Q: The target is a MafI family immunity protein from Actinomycetes: MYWTEDRRRFQRLVEALSGRADAQAEAEIGAPLDPRLADSVVDVMAGEEQLGLDTLCVNVLDYRVRLTGEEYAAITDLAGRWDLDVRVIDGLKELVISDDASE

The starting nanobody, numbered sequentially, is: QLQLVESGGGLVQAGGSLRLSCTASGSIGDAGWFRQGPGKEREFVAVIIRDDGSTYYVDSVKGRFTISRDNAKNTLYLQMNSLKSEDTAVYYCAAQDGADDNEEYWGKGTRVTVSS

The two are predicted to dock like this:
Amino acid sequence: MYWTEDRRRFQRLVEALSGRADAQAEAEIGAPLDPRLADSVVDVMAGEEQLGLDTLCVNVLDYRVRLTGEEYAAITDLAGRWDLDVRVIDGLKELVISDDASE
Amino acid sequence: QLQLVESGGGLVQAGGSLRLSCTASGSIGDAGWFRQGPGKEREFVAVIIRDDGSTYYVDSVKGRFTISRDNAKNTLYLQMNSLKSEDTAVYYCAAQDGADDNEEYWGKGTRVTVSS
Repeated sequence: MYWTEDRRRFQRLVEALSGRADAQAEAEIGAPLDPRLADSVVDVMAGEEQLGLDTLCVNVLDYRVRLTGEEYAAITDLAGRWDLDVRVIDGLKELVISDDASE
Repeated sequence: QLQLVESGGGLVQAGGSLRLSCTASGSIGDAGWFRQGPGKEREFVAVIIRDDGSTYYVDSVKGRFTISRDNAKNTLYLQMNSLKSEDTAVYYCAAQDGADDNEEYWGKGTRVTVSS
């Protein structure tokens, strides 16, 4: 089955993160985030799931994209299912938005 | 239950163009084109996402191929320009059922041969 739940979940994650680059990070890099996220979807759809997820994580870090707890959990679950290095996931923890009511 | 019928394949000279069509018997969700070249495994070519109309292409066809859909006709298209001999393959339409995203359907394929 081509449209696996994992691949679909990845594409929806990219959709949710689109447009959410930190404006200063995007300006410093000099290139928009969204096309780079789309490249990750192409990697996954071509069967390169580890590469696609790794590249997504690198771009989330570089563009300082704030993550919800659900988005971080999705990344963590897909990383486990696709056997991605845990160090990439640990780097994302600082971007996770607190669900604390005082936030 | 969803039936997909491809058409528009044929023999074409390198540099030429073809338009593939895929007509579905009902509403379709996410949908795409795949191909299998001689002695190769089936590979992703292009997909169009139902929710936002986003399109994705394998790098080898970017700028040359365009996927589109006509929801009123339940039809998916692939416009193929600047064809190369390496585009020779059987092209398959595939789609999710618009009512049940747990169901995936495939056409029987249409053959495209690009002569150099």

A: Every structure and effect described here is predicted, and none comes from a measurement.

Q: What does mutating the binder's glutamine 96 to glutamate do?

A: The predicted effect is strongly negative. Gln96 rests against the target's Trp3, whereas Glu96 leaves the binder without a reliable placement. A negative charge is probably costly beside that ring. The starting design remains the reference.

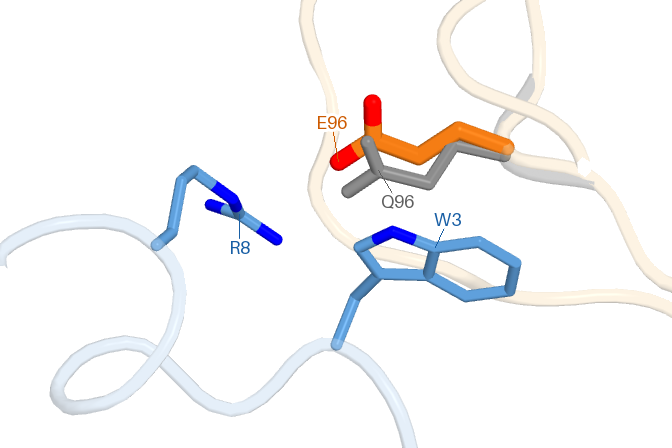
Glutamine 96 (gray) to glutamate (orange), overlaid on the earlier pose, with target Trp3 and Arg8 in blue. Dashes in these pictures mark polar contacts in a single prediction; a bond that most other predictions lack is treated as absent in the text.

Q: And the binder's serine 54 to arginine?

A: The modelled interface improves, and this variant becomes the reference. Ser54 has no steady partner, but Arg54 lies against the target's Glu15 and hydrogen-bonds to its Ser18. The longer reach apparently outweighs a lost contact between binder Val47 and target Trp3.

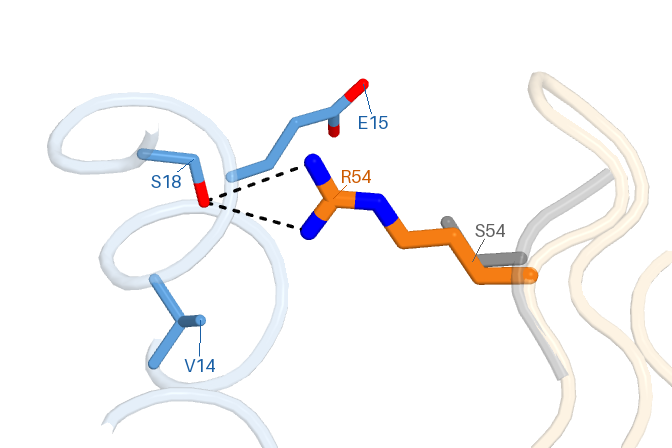
Serine 54 to arginine, with target Val14, Glu15 and Ser18.

Q: How does aspartate 101 to proline fare?

A: It comes out ahead in the prediction and joins Arg54 in the reference. Asp101 forms a salt bridge and a backbone hydrogen bond with target Arg8. Proline gives up the bridge but keeps the bond and sits against that arginine. Its ring may hold the binder's loop in a suitable shape.

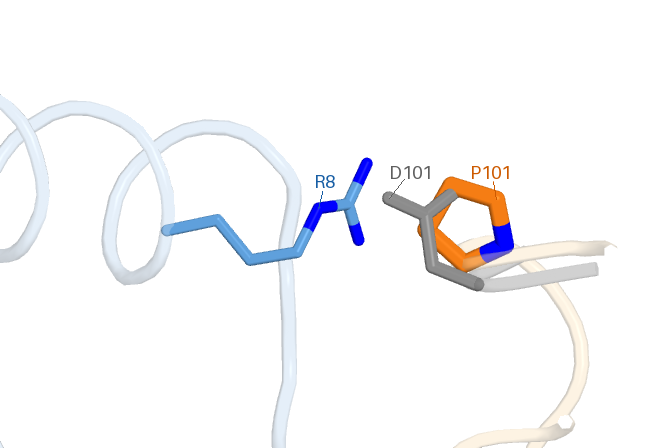
Aspartate 101 to proline, beside target Arg8.

Q: What about tyrosine 56 to phenylalanine?

A: This variant is predicted to bind more weakly, so tyrosine stays. Both rings touch the target's helical Ala38, Val41, Val42 and Met45, so these contacts do not explain the loss. The hydroxyl, their only difference, seems to matter.

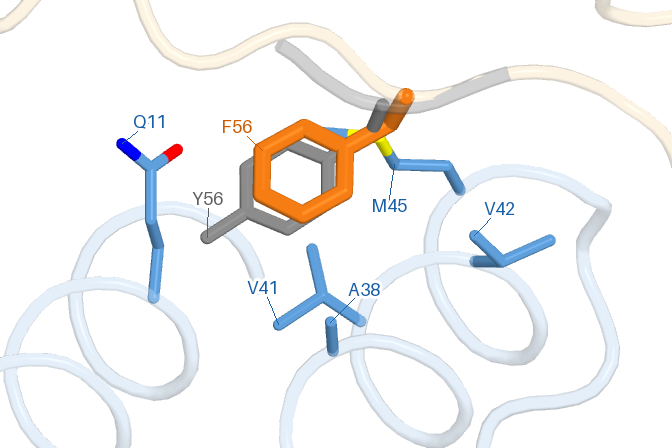
Tyrosine 56 to phenylalanine, with target Gln11, Ala38, Val41, Val42 and Met45.

Q: And asparagine 102 to aspartate?

A: The predicted effect is neutral, and the reference keeps Asn102. A hydrogen bond to target Arg8 becomes a salt bridge. The cost of stripping water from the new charge may cancel the added attraction.

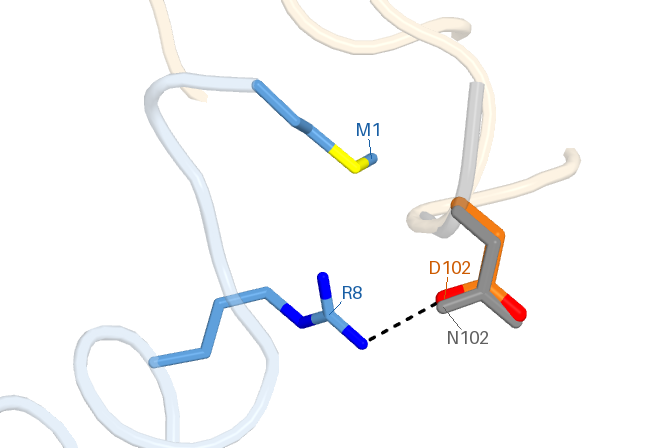
Asparagine 102 to aspartate, with target Met1 and Arg8.

Q: What happens with glutamine 96 to tyrosine?

A: The modelled interface deteriorates sharply, and the mutation is dropped. Where glutamine lies against target Trp3, tyrosine yields no dependable arrangement of the complex. Its ring may be too bulky for the space.

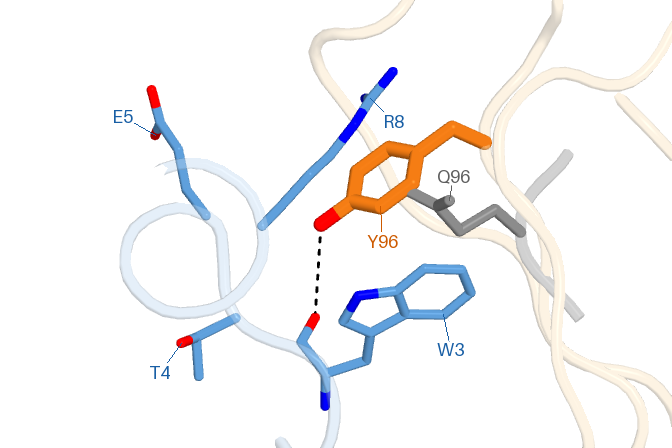
Glutamine 96 to tyrosine, with target Trp3, Thr4, Glu5 and Arg8.

Q: And glutamate 104 to arginine?

A: It is predicted to destabilize the complex severely, so Glu104 stays. The glutamate runs along the target's Met1, Tyr2 and Trp3, hydrogen-bonding to the backbone of the latter two. With arginine, no convincing pose emerges, plausibly because a hydrogen-bond donor cannot replace an acceptor facing backbone NH groups.

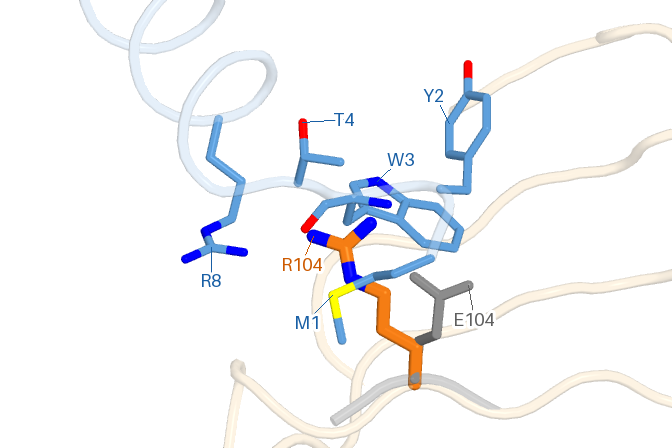
Glutamate 104 to arginine, overlaid on the earlier pose, with target Met1, Tyr2 and Trp3.

Q: How about tyrosine 56 to isoleucine?

A: This variant falls far behind in the prediction and is set aside. Tyrosine covers the target's hydrophobic patch around Val41 and Val42, while isoleucine leaves the binder's position uncertain. A shorter, branched side chain with neither ring nor hydroxyl seems a poor fit.

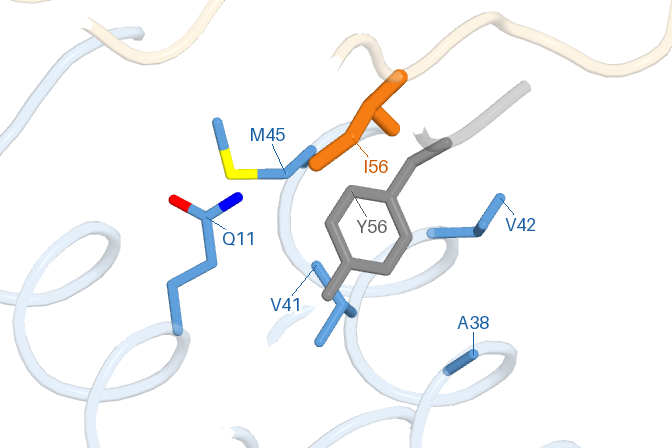
Tyrosine 56 to isoleucine, with target Gln11, Ala38, Val41, Val42 and Met45.

Q: What does aspartate 52 to serine do?

A: The variant is predicted to bind more tightly and becomes the reference. Asp52 puts a negative charge near the target's Glu15, whereas serine hydrogen-bonds to it, likely turning repulsion into attraction. Binder Tyr56 also gains contact with target Gln11.

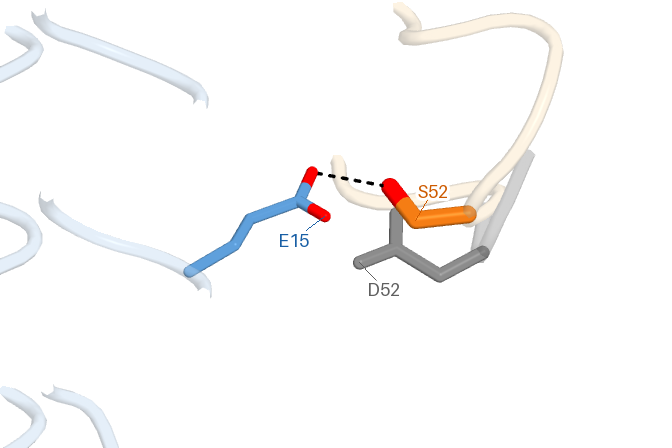
Aspartate 52 to serine, beside target Glu15.

Q: And alanine 31 to serine?

A: The prediction is essentially unchanged, so alanine stays. Either residue only grazes target Trp3, and the added hydroxyl appears to find nothing useful there.

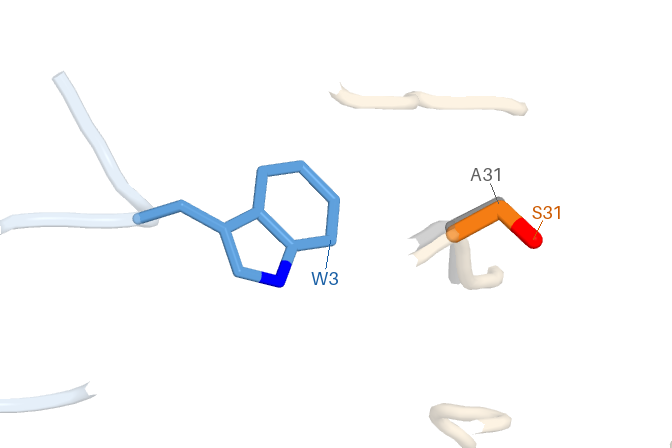
Alanine 31 to serine, near target Trp3.

Q: What about serine 52 to glutamine?

A: The predicted effect is negative and large, so Ser52 is retained. Glutamine loses the hydrogen bond to target Glu15 and finds no lasting replacement. Binder Arg54 also stops resting on Glu15, and binder Tyr56 loses its packing and hydrogen bond with target Gln11. This site seems to need a short side chain as well as a neutral one.

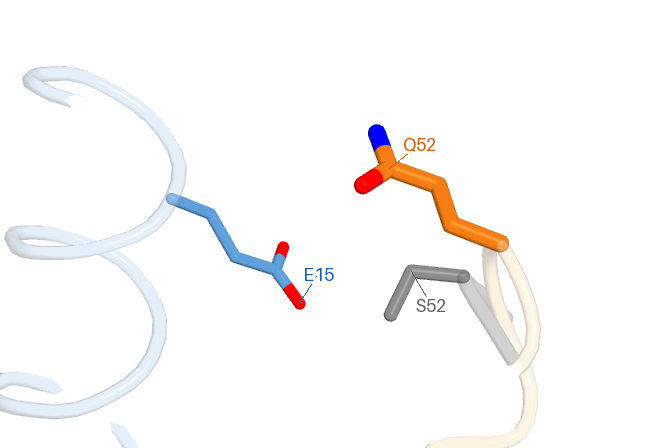
Serine 52 to glutamine, beside target Glu15.

Q: How does glycine 32 to alanine turn out?

A: The modelled interface deteriorates, and the reference keeps glycine. Alanine presses on target Trp3, which glycine hardly reaches, but the binder's Phe34, Val47 and Tyr56 lose packing with the target's Trp3, Met45 and Gln11, respectively. The extra methyl may nudge the partners out of alignment.

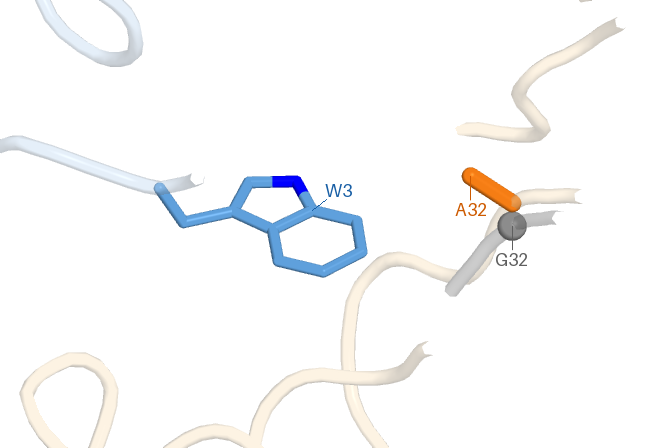
Glycine 32 to alanine, near target Trp3.

Q: And valine 47 to tyrosine?

A: It is predicted to destabilize the complex greatly and is not kept. Valine touches target Met45; tyrosine does too, adding packing and a hydrogen bond with target Trp3. Binder Arg54 gains a salt bridge to target Glu15, and binder Trp106 meets target Tyr2. However, the binder's Asp30 and Phe34 lose Trp3, and its Phe44 loses target Ala46. The large ring probably displaces packing worth more than it adds.

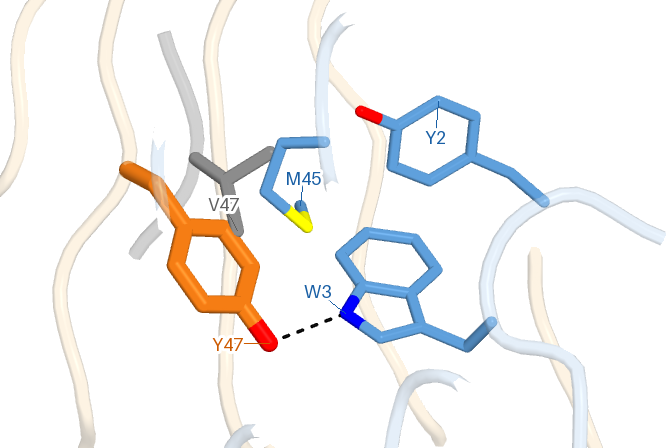
Valine 47 to tyrosine, with target Tyr2, Trp3 and Met45.

Q: What happens with glutamine 96 to valine?

A: The two come out level in the prediction, so Gln96 remains. Valine preserves the contact with target Trp3. Alongside glutamate and tyrosine, this suggests that modest size and lack of charge matter more than the amide.

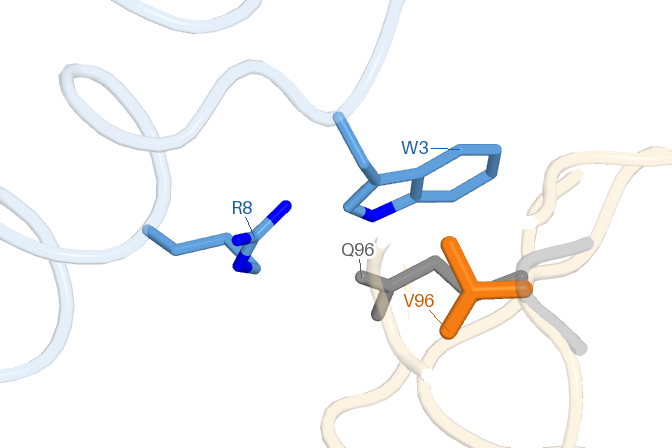
Glutamine 96 to valine, with target Trp3 and Arg8.

Q: How about valine 47 to leucine?

A: The variant is predicted to bind far more weakly, so valine stays. Leucine reaches target Trp3 as well as Met45, while binder Phe44 gains target Val42, and binder Ile49 and Arg54 gain interactions with target Glu15. Yet the losses seen with tyrosine recur: Asp30 and Phe34 leave Trp3, and Phe44 leaves Ala46. Even one extra carbon seems to crowd this site.

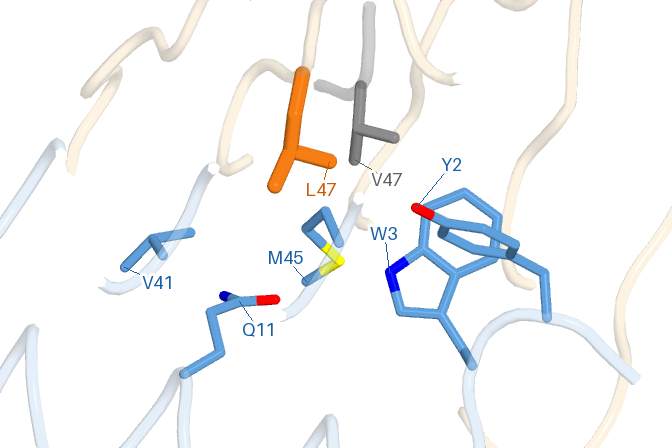
Valine 47 to leucine, with target Tyr2, Trp3, Gln11, Val41 and Met45.

Q: And alanine 31 to tyrosine?

A: It comes out behind in the prediction, leaving the reference unchanged. Like alanine, tyrosine merely brushes target Trp3, so the contacts offer no explanation.

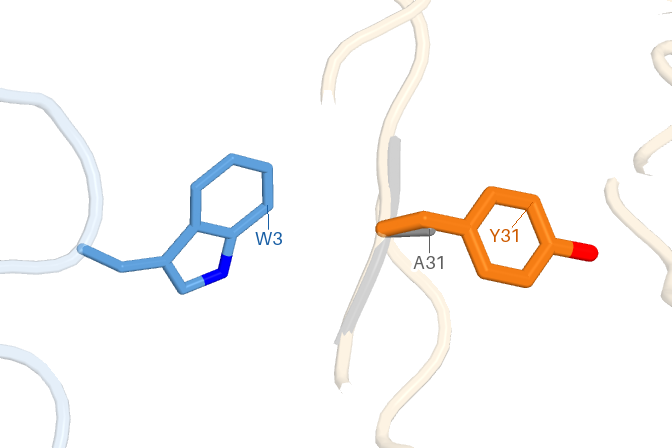
Alanine 31 to tyrosine, near target Trp3.

Q: Which variant ranks highest overall?

A: The one combining Ser52, Arg54 and Pro101, which has a confidently modelled interface and is far ahead of the start in the prediction: QLQLVESGGGLVQAGGSLRLSCTASGSIGDAGWFRQGPGKEREFVAVIIRDSGRTYYVDSVKGRFTISRDNAKNTLYLQMNSLKSEDTAVYYCAAQDGADPNEEYWGKGTRVTVSS

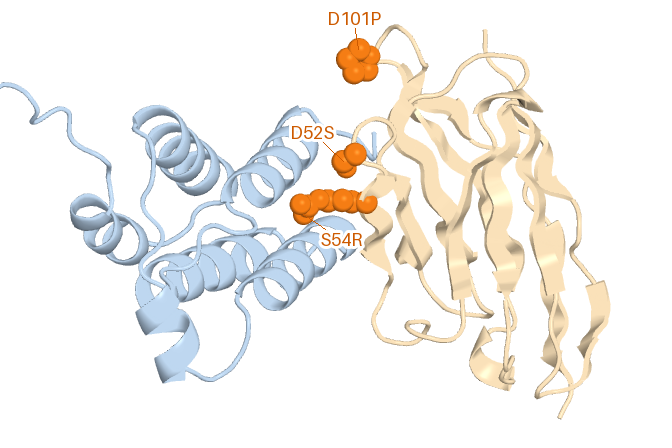
The final complex, with the target pale blue, the binder pale orange, and its Ser52, Arg54 and Pro101 side chains as orange spheres.

Q: What does this target want from a binder?

A: The predictions favor a close fit around the target's N-terminal Trp3, supplied by the binder's Asp30, Phe34, Ala94 and a modest, uncharged residue at 96, with Glu104 accepting backbone hydrogen bonds. Binder positions 32 and 47 do best left small, as glycine and valine.

On the target's helices, they favor binder Tyr56, hydroxyl included, over the hydrophobic patch, with binder Phe44 against target Met45 and binder Lys62 paired with target Asp39. The target's Glu15 suits a short, neutral hydrogen-bond donor at binder position 52 and arginine at 54, while its Arg8 suits proline at 101 and asparagine or aspartate at 102.

They disfavor negative charge at binder positions 52 and 96, arginine at 104, glutamine at 52, and extra bulk around target Trp3, even when that bulk creates new contacts.